# Remodelling a nanobody against holo-[acyl-carrier-protein] synthase

The target was holo-[acyl-carrier-protein] synthase from Mycoplasma genitalium, the enzyme that attaches a phosphopantetheine arm to acyl carrier protein. The modelled site was a mostly helical surface that mixed hydrophobic side chains with polar and charged ones.

Target sequence: MVVGIGIDVVQLKRFLTLVETSDCFAKRLLTSNELNSYWKLNNNQRANFLAVHWTLKEAIYKATSHIKPLFTKLEIYKLNNQYRCEFIQNINLLLSVSYTNCHVSAICLAQQNG

Starting nanobody: QVQLQESGGGLVQPGGSLRLSCAASGFTIRDYEMSWVRQAPGEGREWVSGIYPGDGITDYADSVKGRFTIARDNVKNTLYLLMDSLKSDDTAVYYCAKVVIDAPGGRFDVDVSWGQGTQVTVSS

The predicted pose of the binder on its target:
Amino acid sequence: MVVGIGIDVVQLKRFLTLVETSDCFAKRLLTSNELNSYWKLNNNQRANFLAVHWTLKEAIYKATSHIKPLFTKLEIYKLNNQYRCEFIQNINLLLSVSYTNCHVSAICLAQQNG
Amino acid sequence: QVQLQESGGGLVQPGGSLRLSCAASGFTIRDYEMSWVRQAPGEGREWVSGIYPGDGITDYADSVKGRFTIARDNVKNTLYLLMDSLKSDDTAVYYCAKVVIDAPGGRFDVDVSWGQGTQVTVSS
């Protein structure tokens, strides 16, 4: 049963500016595991990483607004070339991301199991 | 009107030291995230160090940790970067930046006010 849907779109250029000028946003957005991966990246890869993770987590937040999850507790990972996030029991999140050369968009469909 | 003016750059030998200053007007630096950002010729901008609003927690890029110190003088409304043990890799234009990060209604935005920059050249 679908219990929520969320969508978000961001400009990639804003995240390059962010990476060039600040380190604090990553720490307020990413889980510890995500930060470990993030620090291994160069600036262009970091900008893309933050854009994807922000957009996905915002989409998740919109789809689950009655719960108001903390972004630093939402671990995003890839399995079989698909983005996944373990949320809470009884709620399954379906995630998708799309790109242009200028934007990242993400959608989240929240489903309650049984 | 927000204005940032850097000074203190120059030519220095490897192992030397410099202190950069950034005089701020039009806002109170204590209330905002402030950063030093550098750009070497032909390269992208690189975040060097930042100081957070209020309590003044600081952070540094790995490439400068232990060598550079960011400091803030709230009375003079001036940001500093103390650079020690300078290397040729530190050659760049250094910019002072006021950083505002905002995401109202999920629309991400970042607004940066820049100074004009001050040249640091490390050459033997």

All structures and binding outcomes described here were computed, and none was measured. Residues are numbered sequentially along each chain, not by an antibody convention. Every replacement was in the nanobody, and each variant was compared with the baseline, the best design up to that point.

At the start, the nanobody's framework, CDR1 and CDR2 met the target between Glu20 and Lys27. Its CDR3 reached target Arg14, Phe15, Leu18, Phe25 and Trp54, among others.

## p.Glu33Tyr

The CDR1 replacement p.Glu33Tyr was predicted to improve binding and entered the baseline. Glutamate had hydrogen-bonded to target Ser22, whereas tyrosine lay against both Ser22 and Cys24. The ring probably covered this surface better, and removing a negative charge near target Asp23 may also have helped.

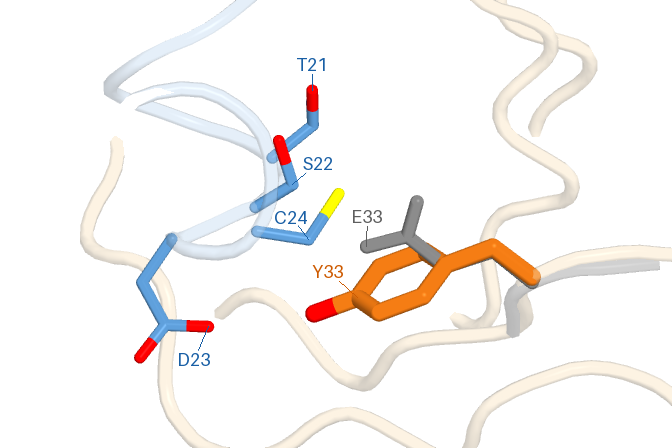
Nanobody p.Glu33Tyr, with the old side chain gray, the new one orange and target Thr21, Ser22, Asp23 and Cys24 blue. Each close-up shows one of several predicted models, with close polar atoms joined by dashes; the text counts only contacts that most of the models share.

## p.Phe108Gly

In CDR3, p.Phe108Gly was predicted to impair binding and was dropped. Phenylalanine had rested against target Arg14, Phe15, Leu18 and Phe25, a patch that glycine only grazed. The pose shifted, and nanobody Ala103 and Val110 lost contact with target Trp54 and Arg14, respectively. This largely hydrophobic patch apparently needed a side chain to fill it.

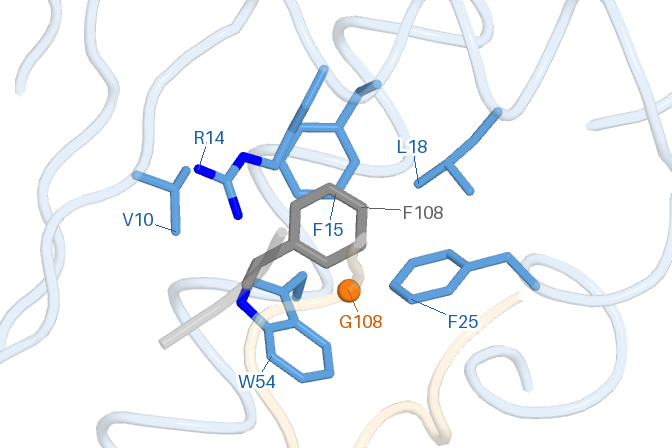
The p.Phe108Gly replacement beside target Arg14, Phe15, Leu18, Phe25 and Trp54.

## p.Tyr33Trp

With p.Tyr33Trp, binding was predicted to be severely impaired, so tyrosine stayed. Tyrosine had covered target Ser22 and Cys24, but the variant could not be placed reliably on the target. The double ring may have been too large, although no dependable contacts were available to confirm this.

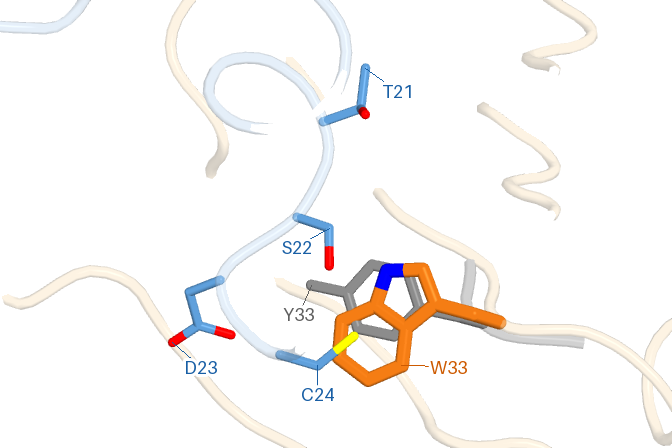
The p.Tyr33Trp replacement near target Thr21, Ser22, Asp23 and Cys24.

## p.Phe108Trp

Predicted binding was about the same after p.Phe108Trp, which was not kept. Tryptophan retained phenylalanine's contacts, reached target Trp54 and made a backbone hydrogen bond to target Arg14. Nanobody Trp47 also gained contact with target Trp39, as did nanobody Tyr52 with target Asp23. However, nanobody Asp109 and Val110 lost their hold on Arg14, and nanobody Ala103 left Trp54. The gains and losses may have cancelled.

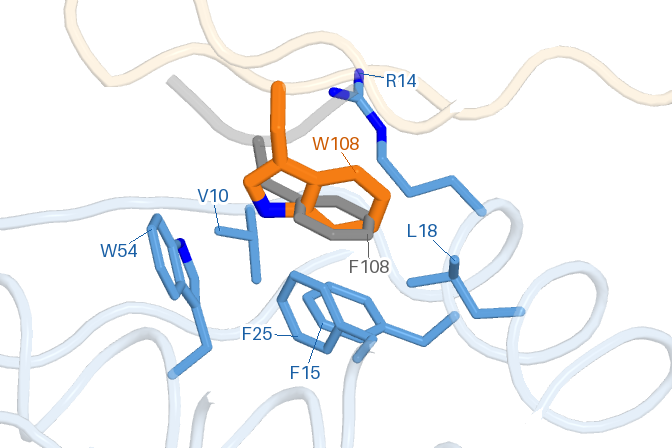
The p.Phe108Trp replacement among target Arg14, Phe15, Leu18, Phe25 and Trp54.

## p.Ser35Ile

The CDR1 replacement p.Ser35Ile was predicted to impair binding greatly and was discarded. Serine had hydrogen-bonded to the backbone of target Thr21, and the variant yielded no trustworthy complex. Isoleucine lacks a hydroxyl and adds branched bulk, either of which could have disrupted such a close approach.

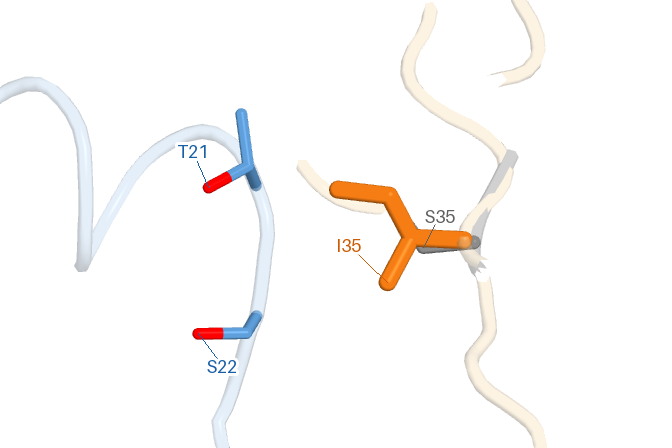
The p.Ser35Ile variant laid onto the earlier pose, with target Thr21 and Ser22.

## p.Ser35Met

The p.Ser35Met replacement brought a large predicted impairment of binding, and serine remained. Methionine could not supply the hydroxyl that had bonded to target Thr21, and the nanobody's placement was again uncertain. Since methionine is flexible and unbranched, size or the missing hydrogen bond seemed a better explanation than branching.

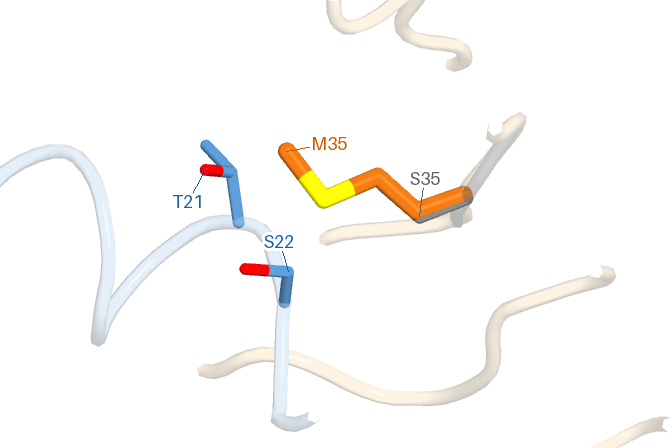
The p.Ser35Met variant superimposed on the earlier pose, beside target Thr21 and Ser22.

## p.Ile29Leu/p.Gly105Ser

Together, p.Ile29Leu/p.Gly105Ser were predicted to improve binding, and both were carried forward. Position 29, in CDR1, made no consistent target contact before or after. In CDR3, Gly105 had only brushed target Glu58, whereas serine hydrogen-bonded to it. A hydroxyl is a good donor for a carboxylate, which offered a plausible explanation, but neither replacement was tested alone.

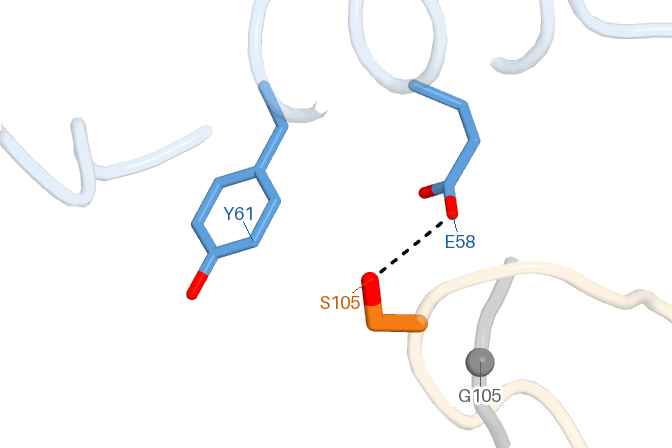
The p.Gly105Ser replacement with target Glu58 and Tyr61.

## p.Tyr52Trp

In CDR2, p.Tyr52Trp was predicted to impair binding sharply and was rejected. Tryptophan kept tyrosine's contact with target Cys24 and added target Arg28, while nanobody Val110 gained target Leu18. Yet CDR3 lost its hydrogen bonds from Ser105 and Gly106 to target Glu58, and from Phe108 to target Arg14. Accommodating the larger ring may have disturbed the fit of another loop.

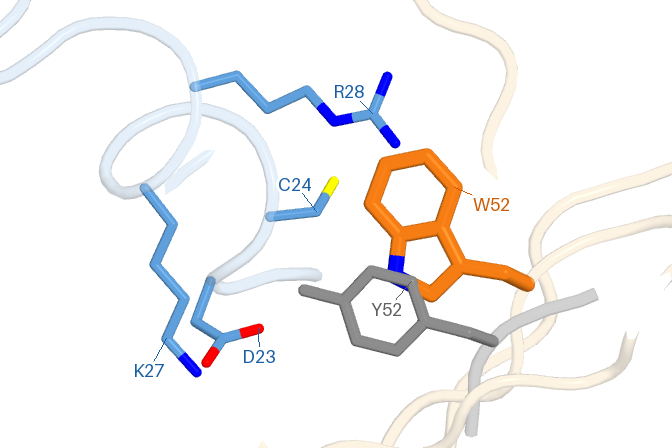
The p.Tyr52Trp replacement beside target Asp23, Cys24, Lys27 and Arg28.

## p.Tyr33Phe

The p.Tyr33Phe variant showed little change in predicted binding, and tyrosine was retained. In this baseline, tyrosine hydrogen-bonded to the side chain and backbone of target Asp23. Phenylalanine gave up those bonds but still covered target Ser22 and Cys24, suggesting that the single ring mattered more than its hydroxyl.

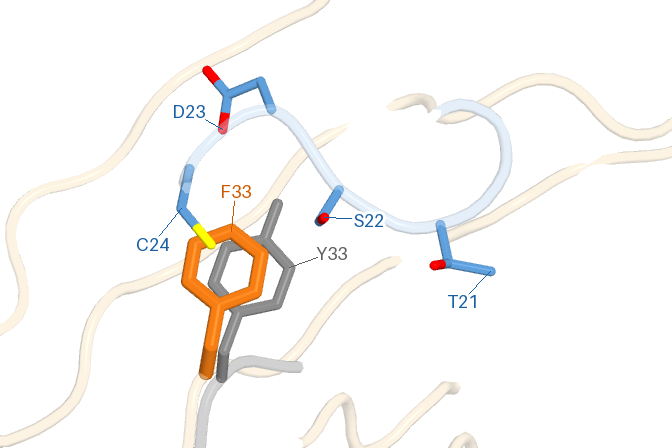
The p.Tyr33Phe replacement with target Thr21, Ser22, Asp23 and Cys24.

## p.Phe108Trp/p.Asp109Gln

Combining p.Phe108Trp/p.Asp109Gln left predicted binding roughly unchanged, and neither was adopted. Tryptophan met the same target residues as phenylalanine, while neutral glutamine gave up the salt bridge to target Arg14. CDR3 also lost its bonds to target Glu58 and the contact from Ala103 to target Trp54. New contacts from nanobody Trp47 and Tyr52 to target Trp39 and Asp23, respectively, may have compensated.

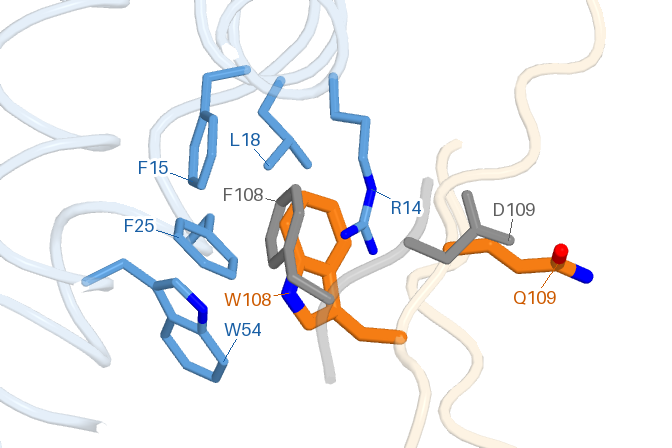
The p.Phe108Trp/p.Asp109Gln pair near target Arg14, Phe15, Leu18, Phe25 and Trp54.

## p.Ser35Thr/p.Val110Tyr

The pair p.Ser35Thr/p.Val110Tyr was predicted to impair binding severely and was set aside. Serine had bonded to target Thr21 and valine had leaned on target Arg14 and Thr17, but no reliable arrangement emerged for the variant. Threonine keeps a hydroxyl, so its extra methyl, the bulky tyrosine or both could have been responsible.

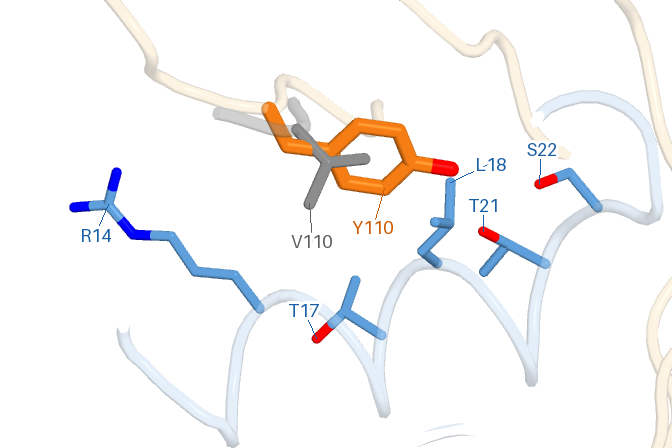
The p.Val110Tyr replacement laid onto the earlier pose, with target Arg14, Thr17, Leu18 and Thr21.

## p.Pro104Arg

With p.Pro104Arg, binding was predicted to improve, and arginine joined the baseline. This CDR3 proline had skimmed target Trp54, and arginine made only glancing contact with Trp54 and Glu58. Nanobody Val110 moved from target Arg14 and Thr17 to target Leu18, which nanobody Phe108 released. These contacts did not clearly explain the gain, though a freer loop or attraction to Glu58 might have contributed.

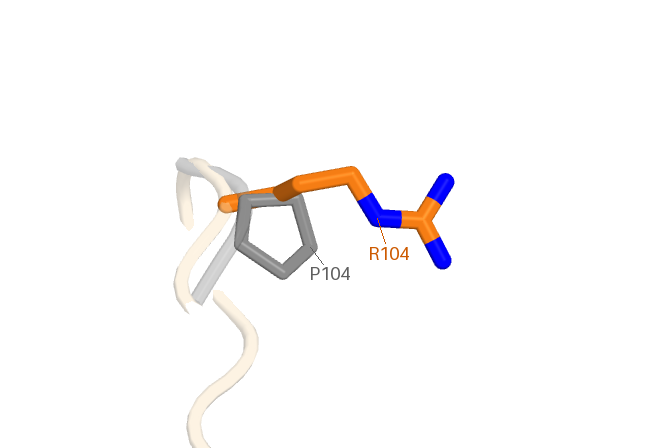
The p.Pro104Arg replacement, with no target residue near enough to be drawn.

## p.Asp59Gln

In CDR2, p.Asp59Gln made no appreciable difference to predicted binding and was not retained. Aspartate had formed a salt bridge with target Lys27 while sitting near the like-charged target Asp23. Glutamine simply rested against Asp23, so an attraction and a repulsion had probably been removed together.

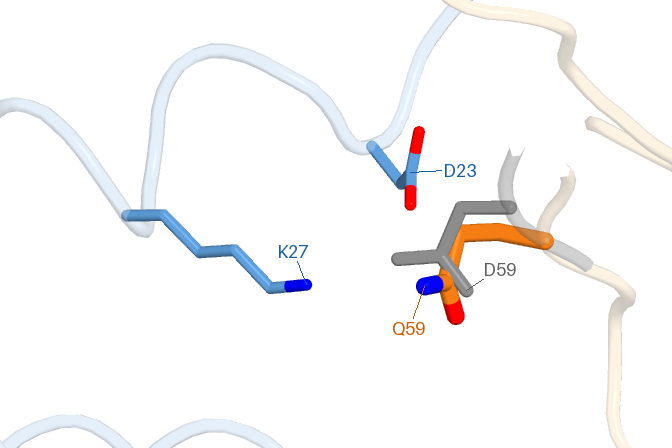
The p.Asp59Gln replacement with target Asp23 and Lys27.

## p.Phe108Trp with Arg104 present

On the baseline containing Arg104, p.Phe108Trp was predicted to impair binding and was dropped. Tryptophan added target Leu18 to phenylalanine's contacts, and nanobody Tyr52 and Val110 gained target Asp23 and Thr17, respectively. However, nanobody Ala103 left target Phe25 and Trp54, and nanobody Gly106 lost its backbone bond to target Glu58. The altered loop may have had less room for a ring it had previously tolerated.

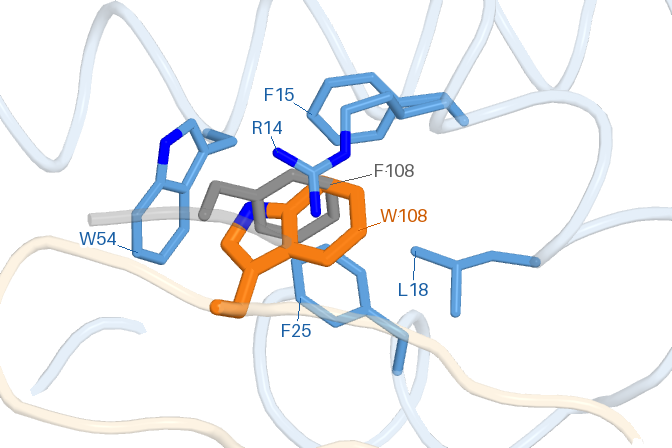
The p.Phe108Trp replacement beside target Arg14, Phe15, Leu18, Phe25 and Trp54.

## p.Ser35Tyr/p.Arg107Ile

The p.Ser35Tyr/p.Arg107Ile variant was predicted to impair binding greatly, and neither replacement was kept. Serine had bonded to the backbone of target Thr21, and the CDR3 arginine had only grazed target Trp54. The variant had no dependable placement. Crowding by tyrosine would fit the earlier results at position 35, but the two replacements were not separated.

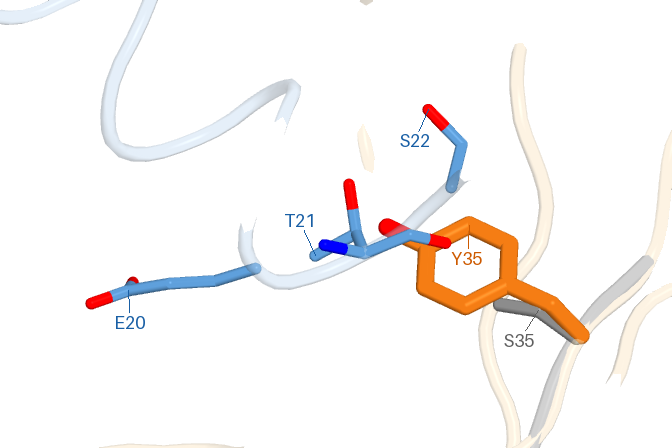
The p.Ser35Tyr replacement laid onto the earlier pose, with target Glu20, Thr21 and Ser22.

## p.Phe108Leu

The p.Phe108Leu replacement was predicted to improve binding and was kept. Leucine preserved the backbone bond to target Arg14 and all of phenylalanine's packing partners, and it added target Leu18. Nanobody Ala103 lost target Phe25 but stayed on target Trp54, unlike in the glycine and tryptophan variants.

Nanobody Trp47 and Tyr52 gained target Trp39 and Asp23, respectively, though that had also happened with tryptophan without net benefit. Leucine was plausibly large enough to fill the patch and compact enough to leave its neighbours seated.

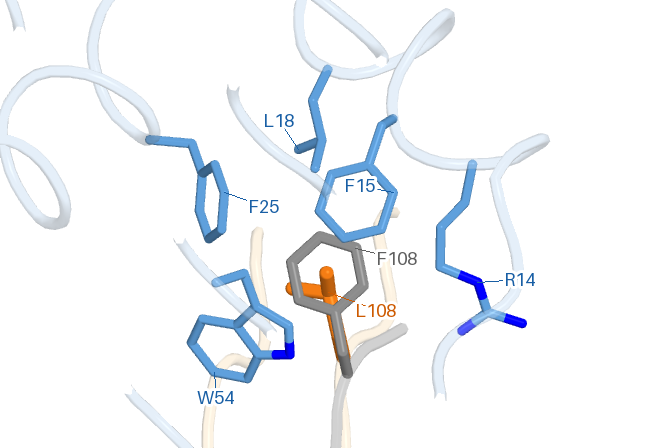
The p.Phe108Leu replacement among target Arg14, Phe15, Leu18, Phe25 and Trp54.

## p.Arg107Leu

In CDR3, p.Arg107Leu was predicted to impair binding, so arginine stayed. Both side chains only skimmed target Trp54. Nearby, however, nanobody Asp109 lost its salt bridge to target Arg14, and nanobody Val110 left target Thr17. Arginine may have helped indirectly, by supporting the shape of the loop.

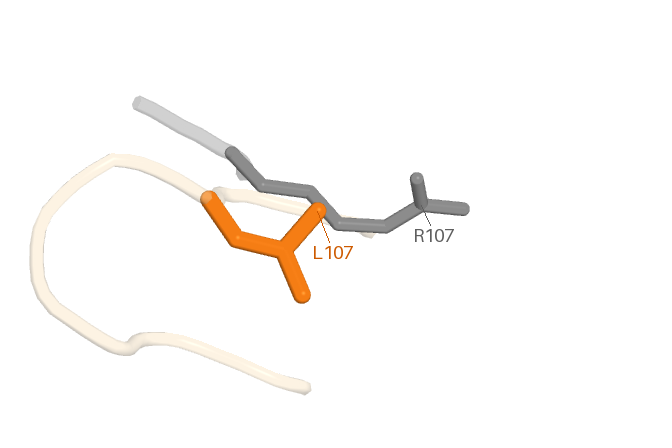
The p.Arg107Leu replacement, with no target residue near enough to be drawn.

## The final design

The best design carried p.Ile29Leu/p.Glu33Tyr/p.Pro104Arg/p.Gly105Ser/p.Phe108Leu. Together these were predicted to improve binding greatly over the starting nanobody, and the interface was modelled with confidence.

Final nanobody: QVQLQESGGGLVQPGGSLRLSCAASGFTLRDYYMSWVRQAPGEGREWVSGIYPGDGITDYADSVKGRFTIARDNVKNTLYLLMDSLKSDDTAVYYCAKVVIDARSGRLDVDVSWGQGTQVTVSS

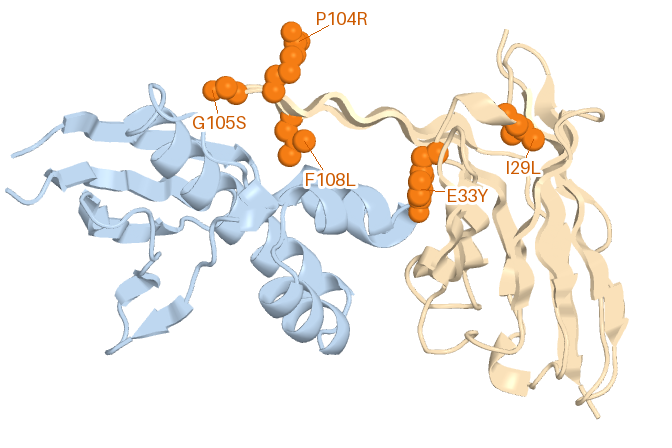
The final complex, with the target pale blue, the nanobody pale orange and the side chains that differ from the start as orange spheres.

## What this target wants from a binder

The predictions favored a close fit around target Thr21, where nanobody Val37, Trp47, Val99, Val112 and Trp114 packed and the small Ser35 bonded to the target backbone. Beside them, a single aromatic ring at nanobody position 33 suited target Ser22 and Cys24.

In CDR3, they favored a medium-sized hydrophobic side chain at position 108, with leucine the best tried against target Phe15, Leu18, Phe25 and Trp54. Near target Glu58, nanobody Arg104 was favored for unclear reasons, and the hydrogen-bond donor Ser105 was favored in combination with Leu29.

The predictions argued against tryptophan at nanobody positions 33 and 52, and against leucine at 107. At 108, glycine fared worse and tryptophan never helped. Every variant that enlarged Ser35, alone or with another replacement, was predicted to impair binding severely, so that position was best left as serine.